A tyrosine on one of the helices of MOB kinase activator 2 marked the site studied here, flanked by other helical residues and a short proline-glycine turn. The binder was a helical minibinder of 77 residues. All structures and outcomes below were predicted computationally, and none was checked by experiment.

Target sequence: MVALTVLPPGVDQAEWLASNTVAFFKHINLFSSALSEFCTPSTCPTACGPGDTVYVWTDDHGRKLKCSAPLYFDYAMSYIQELLTDEEVFPTKAGKKQLFMLNSCPSTCPNFKPVSFINFFPGSVFPTGFVFLVQKVFLLFFRTLAHIYCSHYRETLALGLHPHLNTLFAHLTLFCQQHSLLDPEDTEPMQDLITALGQQA

Starting binder sequence: MSSSSDSEELRAFKRRLNSRLKEALSIAKNKEELEEAAEDLEKIVEEEEKNFPPEGRRKLRSTLLIIQLILAIKANR

Here is the predicted structure of the unmutated complex.
């Protein structure tokens, strides 16, 4: 697990963050889609995390929107997808040609964009504040998995997806720790679980 | 420190819940015993949470949720 999160020697940090952001989006989007039938406006009228924490969406105008969990996470995944497909934010080695191939993902995997083959050019220019945007994205990844643990773990068990969820969350939280992507205040409600998952190493 | 406003009673109850978690993780022999421990802890919280104001109840439920997740992870590993 640690070897998967540490910046490899000679690799640009922004490129490393970008590649992993895309990889986590792929896995988290697919995982949440598998549970989407259990997360409805009636079962989850608010986007909750541990301790009845309520996640509130902030729109482009700074307005705070209190919404159901499915709506909140749809906003979150749409926001992330827009960032990942914006060449000004996530430049690709092959330019726009590779990005078009990603947007042509087969219908058997709708809204899932496998970006593992994207190569970022050595010397690619990421925007000022790229790390800040990555931090915002990883907070949304964290909240997505936190909600699944708090509200949908029974269904996760019933579908046999719990080993994948546990590995994905352990990987995500270790990556965030390695690169300082999450504030301790946001992870604190889950910290004992994060610690327990880390003891498997 | 983030819980410096917590009553001594709330902190003591949280310590009791965590102590029971550690005991369950140490002595449980199988999945069923871990599931039983999770149910027992929930019953304890249901019975005693009414001794606390709403803020304290929320904090106890958060603690219980995390404890139950840890037990479930162990039970299904």
């Amino acid at each position: 697990m640690v070897a998967l999160t540490v910046l490899p020697p000679g690799v640009d940090q922004a490129e490393w963050l970008a590649s992993n952001t895309v990889a986590f989006f792929k896995h988290i989007n697919l995982f949440s889609s598998a549970l989407s039938e259990f997360c409805t406006p009636s079962t989850c009228p608010t986007a909750c995390g541990p301790g009845d924490t309520v996640y509130v969406w902030t729109d482009d105008h700074g307005r705070k929107l209190k919404c159901s969990a499915p709506l909140y996470f749809d906003y979150a995944m749409s926001y992330i997808q827009e960032l990942l497909t914006d060449e000004e934010v996530f430049p690709t080695k092959a330019g726009k040609k590779q990005l078009f191939m990603l947007n042509s993902c087969p219908s058997t995997c709708p809204n899932f964009k496998p970006v593992s083959f994207i190569n970022f050019f050595p010397g690619s220019v990421f925007p000022t504040g790229f790390v800040f945007l990555v931090q915002k994205v990883f907070l949304l990844f964290f909240r997505t998995l936190a909600h699944i643990y708090c509200s949908h773990y029974r269904e996760t068990l019933a579908l046999g997806l719990h080993p994948h969820l546990n590995t994905l969350f352990a990987h995500l939280t270790l990556f965030c720790q390695q690169h300082s992507l999450l504030d301790p205040e946001d992870t604190e409600p889950m910290q004992d679980l994060i610690t327990a998952l880390g003891q498997q190493a | 420190m983030s819980s410096s406003s917590d009553s001594e009673e709330l902190r003591a109850f949280k310590r009791r819940l965590n102590s029971r978690l550690k005991e369950a993780l140490s002595i449980a022999k199988n999945k069923e015993e871990l599931e039983e421990a999770a149910e027992d802890l929930e019953k304890i919280v249901e019975e005693e949470e009414k001794n606390f104001p709403p803020e304290g109840r929320r904090k106890l439920r958060s603690t219980l949720l995390i404890i139950q997740l840890i037990l479930a992870i162990k039970a299904n590993r």

The starting binder presented its third helix to the target, with L69 and A72 against that tyrosine, target Y153. Each mutant was made from, and compared with, the incumbent, meaning the best design up to that point. All mutations were in the binder.

## Mutant 1: L69I+K74R

With L69I+K74R, predicted affinity fell sharply. Binder L69 had rested against target Y149, Y153 and L193, whereas K74 had no stable contact, and the mutant could not be placed reliably. Isoleucine branches closer to the backbone than leucine and may have fitted this hydrophobic patch poorly, although the mutations were not separated.

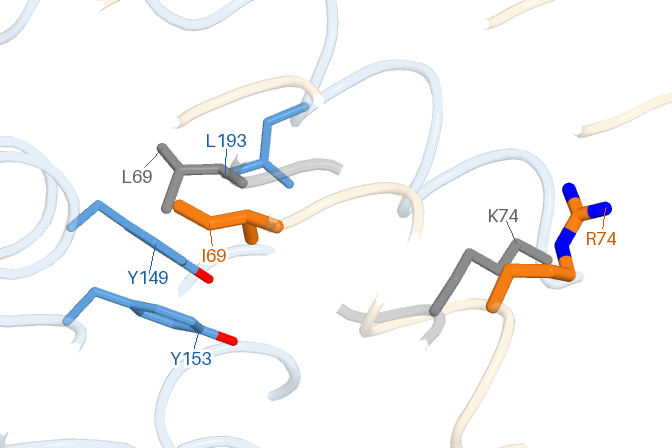
L69I+K74R near target Y149, Y153 and L193, with the old side chain in gray, the new in orange and target residues in blue. The close-ups each come from a single predicted structure, whose polar contacts are dashed; only those that persist from model to model count as bonds in the text.

## Mutant 2: I66R+L69F+I70S

Modelled binding deteriorated severely with I66R+L69F+I70S, and no dependable binding mode emerged. Binder I66 had covered target M190, D192 and L193, and I70 had covered target D192, L193 and A196. A charge, a bulky ring and a small hydroxyl replaced the aliphatic side chains around target L193 all at once, so any of them could have been responsible.

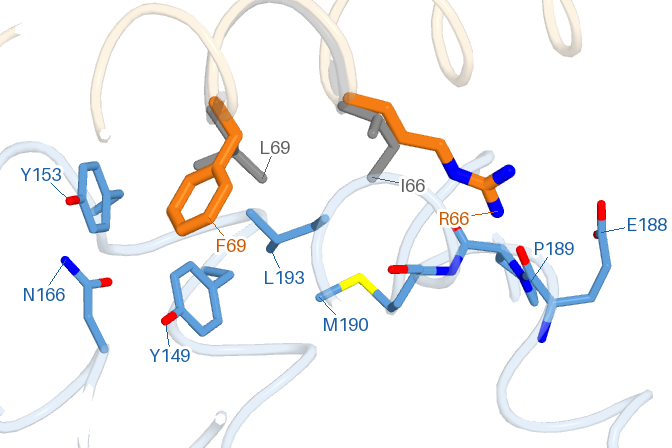
L69F and I66R, overlaid on the earlier pose, near target Y149, Y153, M190 and L193.

## Mutant 3: E47R

E47R was a neutral mutation for predicted binding and was not kept. Neither side chain at this position on the binder's second helix made lasting contact with the target, which probably explained why reversing the charge mattered so little.

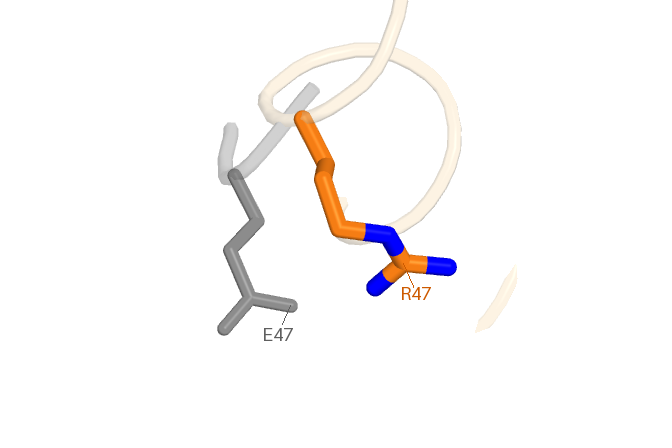
E47R, with no target residue close enough to be drawn.

## Mutant 4: L69F+A72L+I73F

The L69F+A72L+I73F mutant was predicted to grip the target far more loosely than the incumbent. Binder L69 and A72 had both met target Y153, while I73 lay against target N166 and L197. The new placement was uncertain. All three replacements were larger, suggesting that crowding outweighed any added hydrophobic surface.

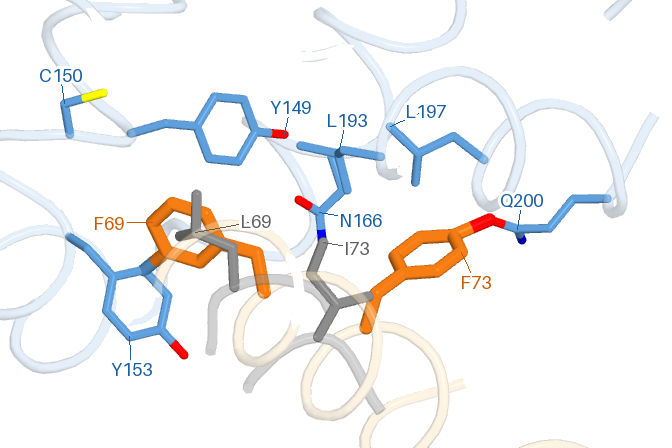
I73F and L69F near target Y149, Y153, N166 and L197.

## Mutant 5: S62N+R77I

S62N+R77I gave a loss in predicted affinity. Binder S62 had only grazed target P50 and G51, whereas N62 packed against both and against target P189, and hydrogen-bonded to the backbone of G51 and P189. At the binder's end, I77 gave up the faint contact of R77 with target Q200. The richer contacts did not explain the loss.

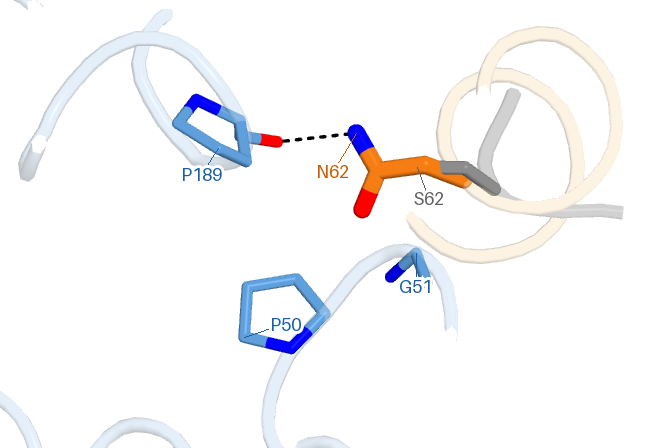
S62N beside target P50, G51 and P189.

## Mutant 6: L65Q+I73D

L65Q+I73D was judged a greatly impaired binder in the model, with no reliable position on the target. Binder L65 had lain against target P50 and C150, and I73 against target N166 and L197. Both hydrophobic side chains became polar. Burying an aspartate is generally costly, but this pair alone could not apportion the effect.

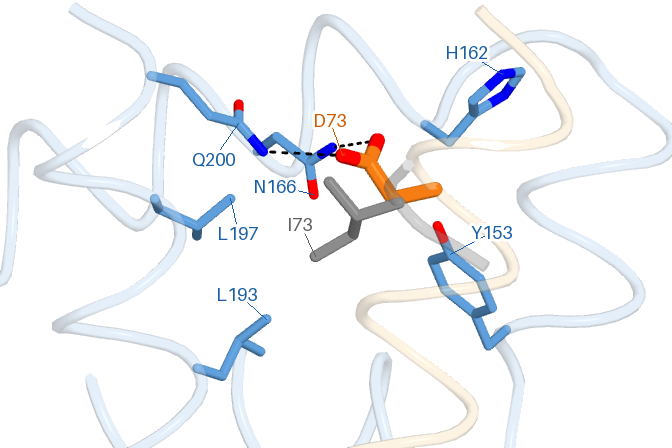
I73D near target Y153, N166, L193 and L197.

## Mutant 7: R58M+L65Y+N76S

Following R58M+L65Y+N76S, computed affinity decreased, and the binding mode was unresolved. Binder R58 had brushed target G51 and D52. Binder N76 had packed against target L157, with its own backbone hydrogen-bonded to target H162. A large ring beside target P50 and C150, or a shorter side chain beside L157, could each have disturbed the fit.

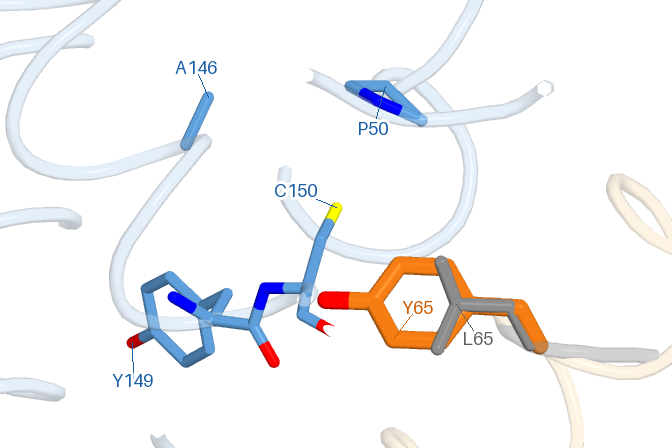
L65Y, overlaid on the earlier pose, near target P50, Y149 and C150.

## Mutant 8: I70M

Predicted binding worsened with I70M alone. The isoleucine had sat against target D192, L193 and A196, and the methionine mutant was not docked with confidence. Since both residues are hydrophobic, this patch appeared to prefer a compact, branched side chain to a longer, flexible one.

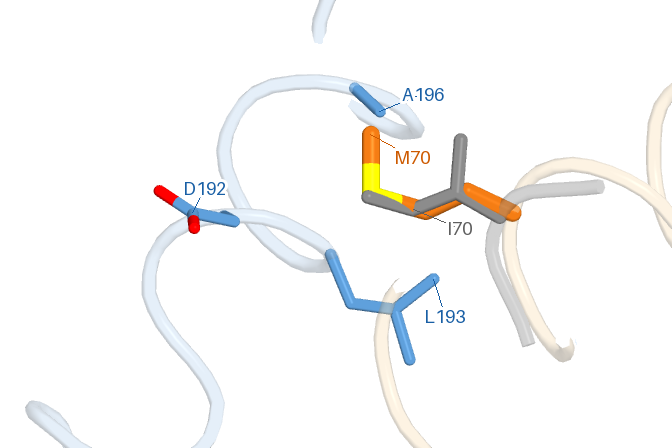
I70M beside target D192, L193 and A196.

## Mutant 9: S62D+L65W+R77N

S62D+L65W+R77N was a major downgrade to predicted binding and yielded no trustworthy complex. Binder S62 and R77 had made only marginal contacts, while L65 had packed against target P50 and C150. Tryptophan may have been too large there, though a new charge beside the target's turn could also have contributed.

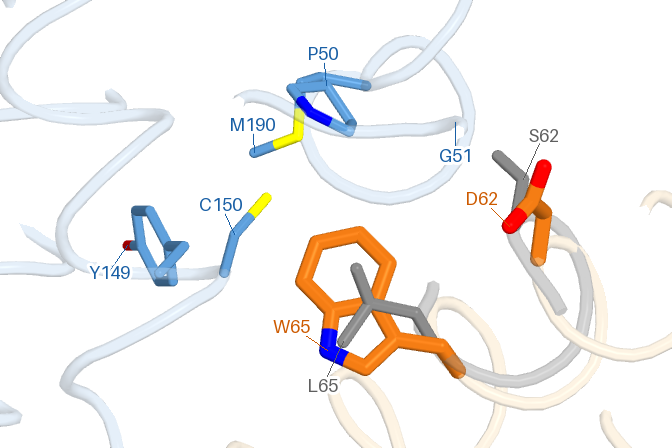
L65W and S62D near target P50, G51, C150 and M190.

## Mutant 10: L65Q

With L65Q alone, the binder was expected to hold the target far more tightly, and it became the incumbent. Leucine had simply packed against target P50 and C150. Glutamine kept the C150 contact and hydrogen-bonded to the backbone of target G51 and C150, while binder I66 picked up P50. The amide apparently satisfied backbone polar groups that leucine could not. This also implicated I73D in the decline of mutant 6.

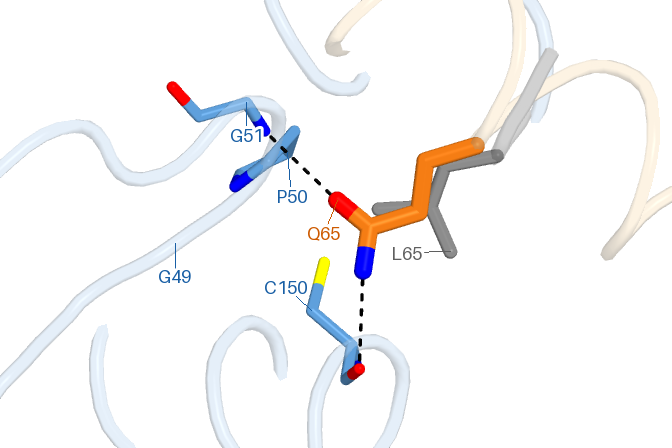
L65Q among target G49, P50, G51 and C150.

## Mutant 11: R61N+N76I

R61N+N76I produced a large loss in predicted affinity, and its placement was unreliable. Binder R61 had only skimmed target G51, whereas N76 had rested on target L157. Isoleucine's branching may have suited that spot poorly, but a contribution from R61N could not be excluded.

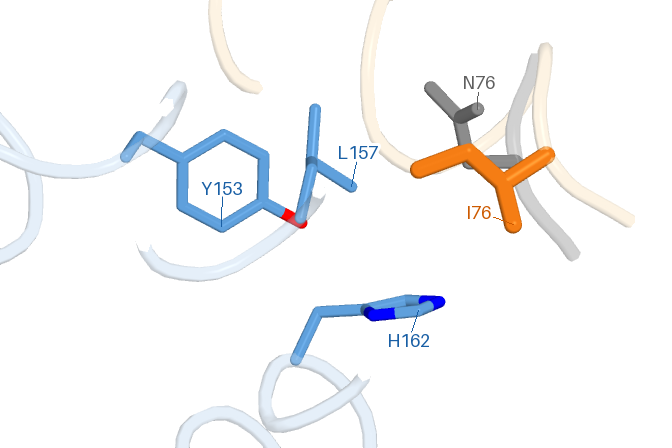
N76I near target Y153, L157 and H162.

## Mutant 12: R58K+L69Y

R58K+L69Y was predicted to be a much poorer binder, again without a dependable binding mode. Binder R58 had lightly touched target G51 and T53, and L69 had nestled against target Y149 and Y153. Isoleucine, phenylalanine and tyrosine at position 69 had now all accompanied large losses. This suggested a preference for leucine's shape, although none was tried alone.

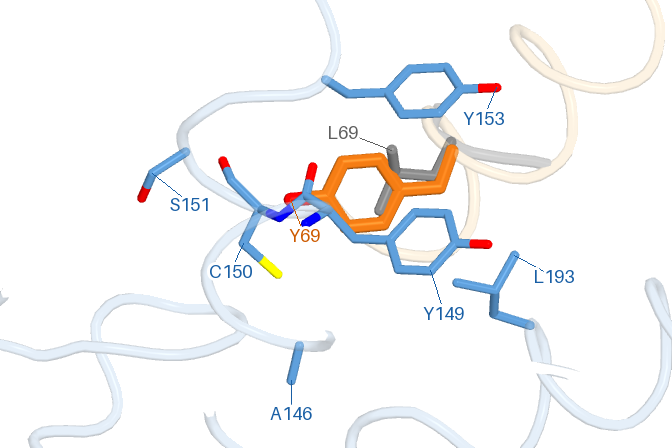
L69Y, overlaid on the earlier pose, near target Y149, C150, Y153 and L193.

## Mutant 13: N76S

Modelled affinity dropped steeply following N76S. Asparagine had packed against target L157, but serine made only glancing contact with target Y153, L157 and H162. Binder I73 also lost its contact with target L197. Serine was probably too short to support this end of the helix, which may also have contributed in mutant 7.

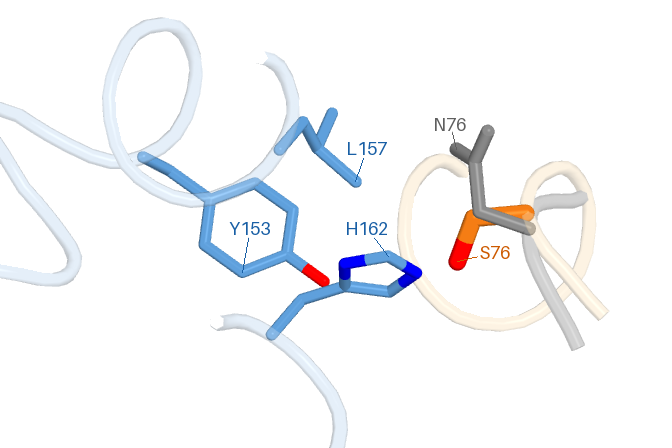
N76S near target Y153, L157 and H162.

## Mutant 14: I73V

Computed binding remained about the same with I73V, and the incumbent stayed. Valine met target Y153 where isoleucine had met target L197, and binder I66 gained contact with target P189. The position seemed to tolerate a slightly smaller aliphatic residue, perhaps because new packing offset what was lost.

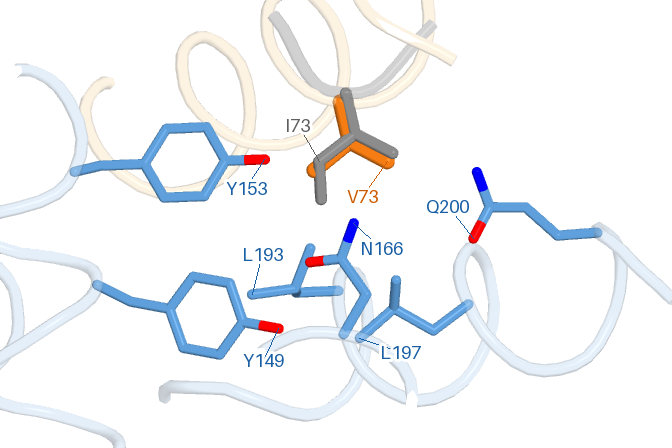
I73V near target Y153, N166, L193 and L197.

## Mutant 15: S62G+K74R

S62G+K74R was an upgrade to predicted binding, and both mutations were carried forward. Binder S62 had packed against target P50 in the incumbent, whereas glycine only grazed P50 and G51. Position 74 still had no stable contact. Binder R58 settled against target G51, and Q65 lost its packing on target C150. Glycine may have made room for the target's turn, but the contacts did not clearly explain the gain, and neither mutation was isolated.

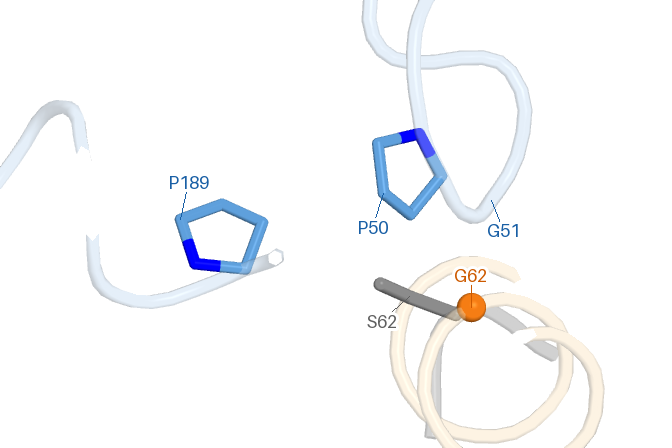
S62G beside target P50, G51 and P189.

## Mutant 16: N18R+N76H+R77Q

The N18R+N76H+R77Q mutant was predicted to grip more tightly and became the incumbent. On the binder's first helix, N18 had scarcely reached target D192, but the longer, positive R18 packed against it and formed a salt bridge. Binder H76 kept the contact with target L157, and its backbone hydrogen-bonded to target H162. Binder Q77 lost the faint contact with target Q200.

Elsewhere, binder Q65 regained packing on target C150, I73 met target Y153, and R58 eased off target G51. The salt bridge and the histidine were both plausible contributors, but their shares were unknown.

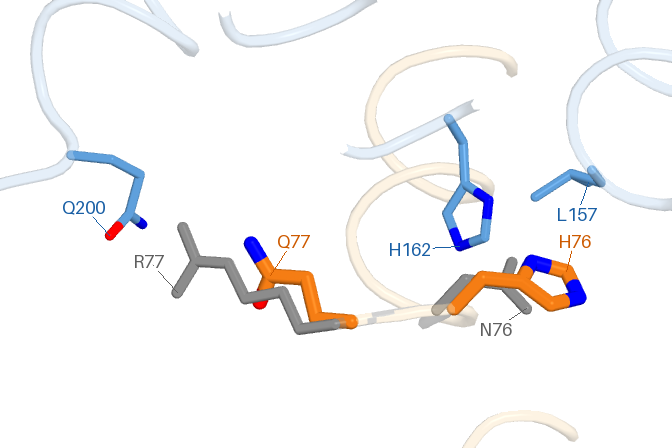
N76H and R77Q near target L157, H162 and Q200.

## Mutant 17: A24G

A24G gave parity in predicted affinity and was not adopted. Neither alanine nor glycine at this position on the binder's first helix engaged the target steadily, so removing the methyl group presumably left the interface undisturbed.

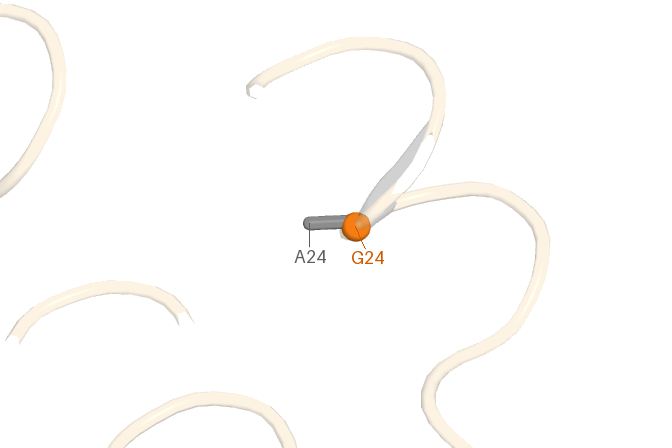
A24G, with no target residue near enough to be shown.

## Mutant 18: Q65F

Q65F was assessed as a weaker binder in the model. Phenylalanine packed against target Y149 and C150 but could not make glutamine's hydrogen bonds to the backbone of target G51 and C150. Binder R58 exchanged its hydrogen bond to target T53 for packing on target D52, and I73 lost target Y153. As with leucine, hydrophobic contact appeared to be a poor substitute for the amide.

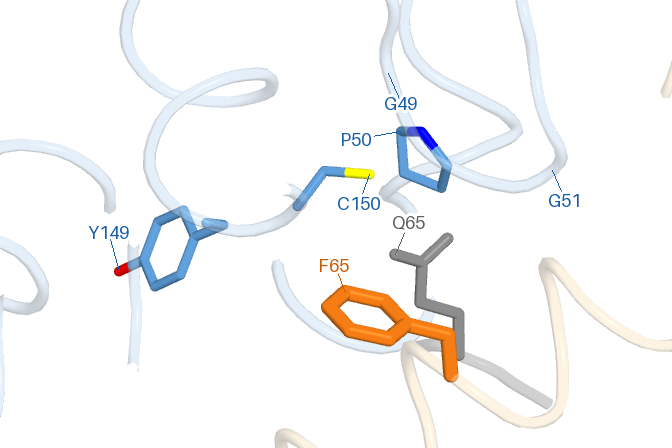
Q65F among target P50, G51, Y149 and C150.

## Final design and site preferences

The best design was mutant 16, which carried N18R+S62G+L65Q+K74R+N76H+R77Q. Its modelled interface was confident, and it was predicted to bind far better than the starting design.

Final binder sequence: MSSSSDSEELRAFKRRLRSRLKEALSIAKNKEELEEAAEDLEKIVEEEEKNFPPEGRRKLRGTLQIIQLILAIRAHQ

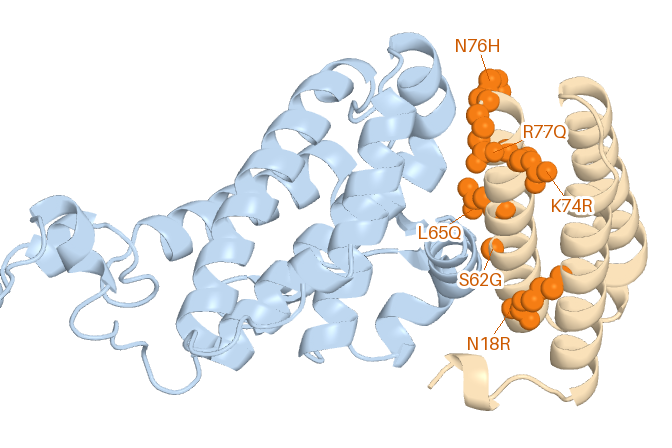
The final complex, with the target in pale blue, the binder in pale orange and side chains that differ from the start as orange spheres.

The predictions favored an aliphatic stripe along the binder's third helix, with polar groups at its edges. Binder L69 met target Y149 and Y153, while I66 and I70 covered the region around target L193. Position 73 accepted isoleucine or valine beside target Y153.

The clearest preference was for glutamine at binder position 65, hydrogen-bonded to the backbone of target G51 and C150. Position 76 appeared to need enough reach to pack on target L157, as asparagine and histidine had. Binder R58 added a hydrogen bond to target T53. Glycine at 62 and an arginine at 18 paired with target D192 were also favored, though only in combination with other mutations.

The predictions argued against methionine at binder position 70, serine at 76, and leucine or phenylalanine in place of Q65. On the less direct evidence of combined mutations, they also disfavored replacing L69 or introducing aromatic rings or charges into the aliphatic stripe.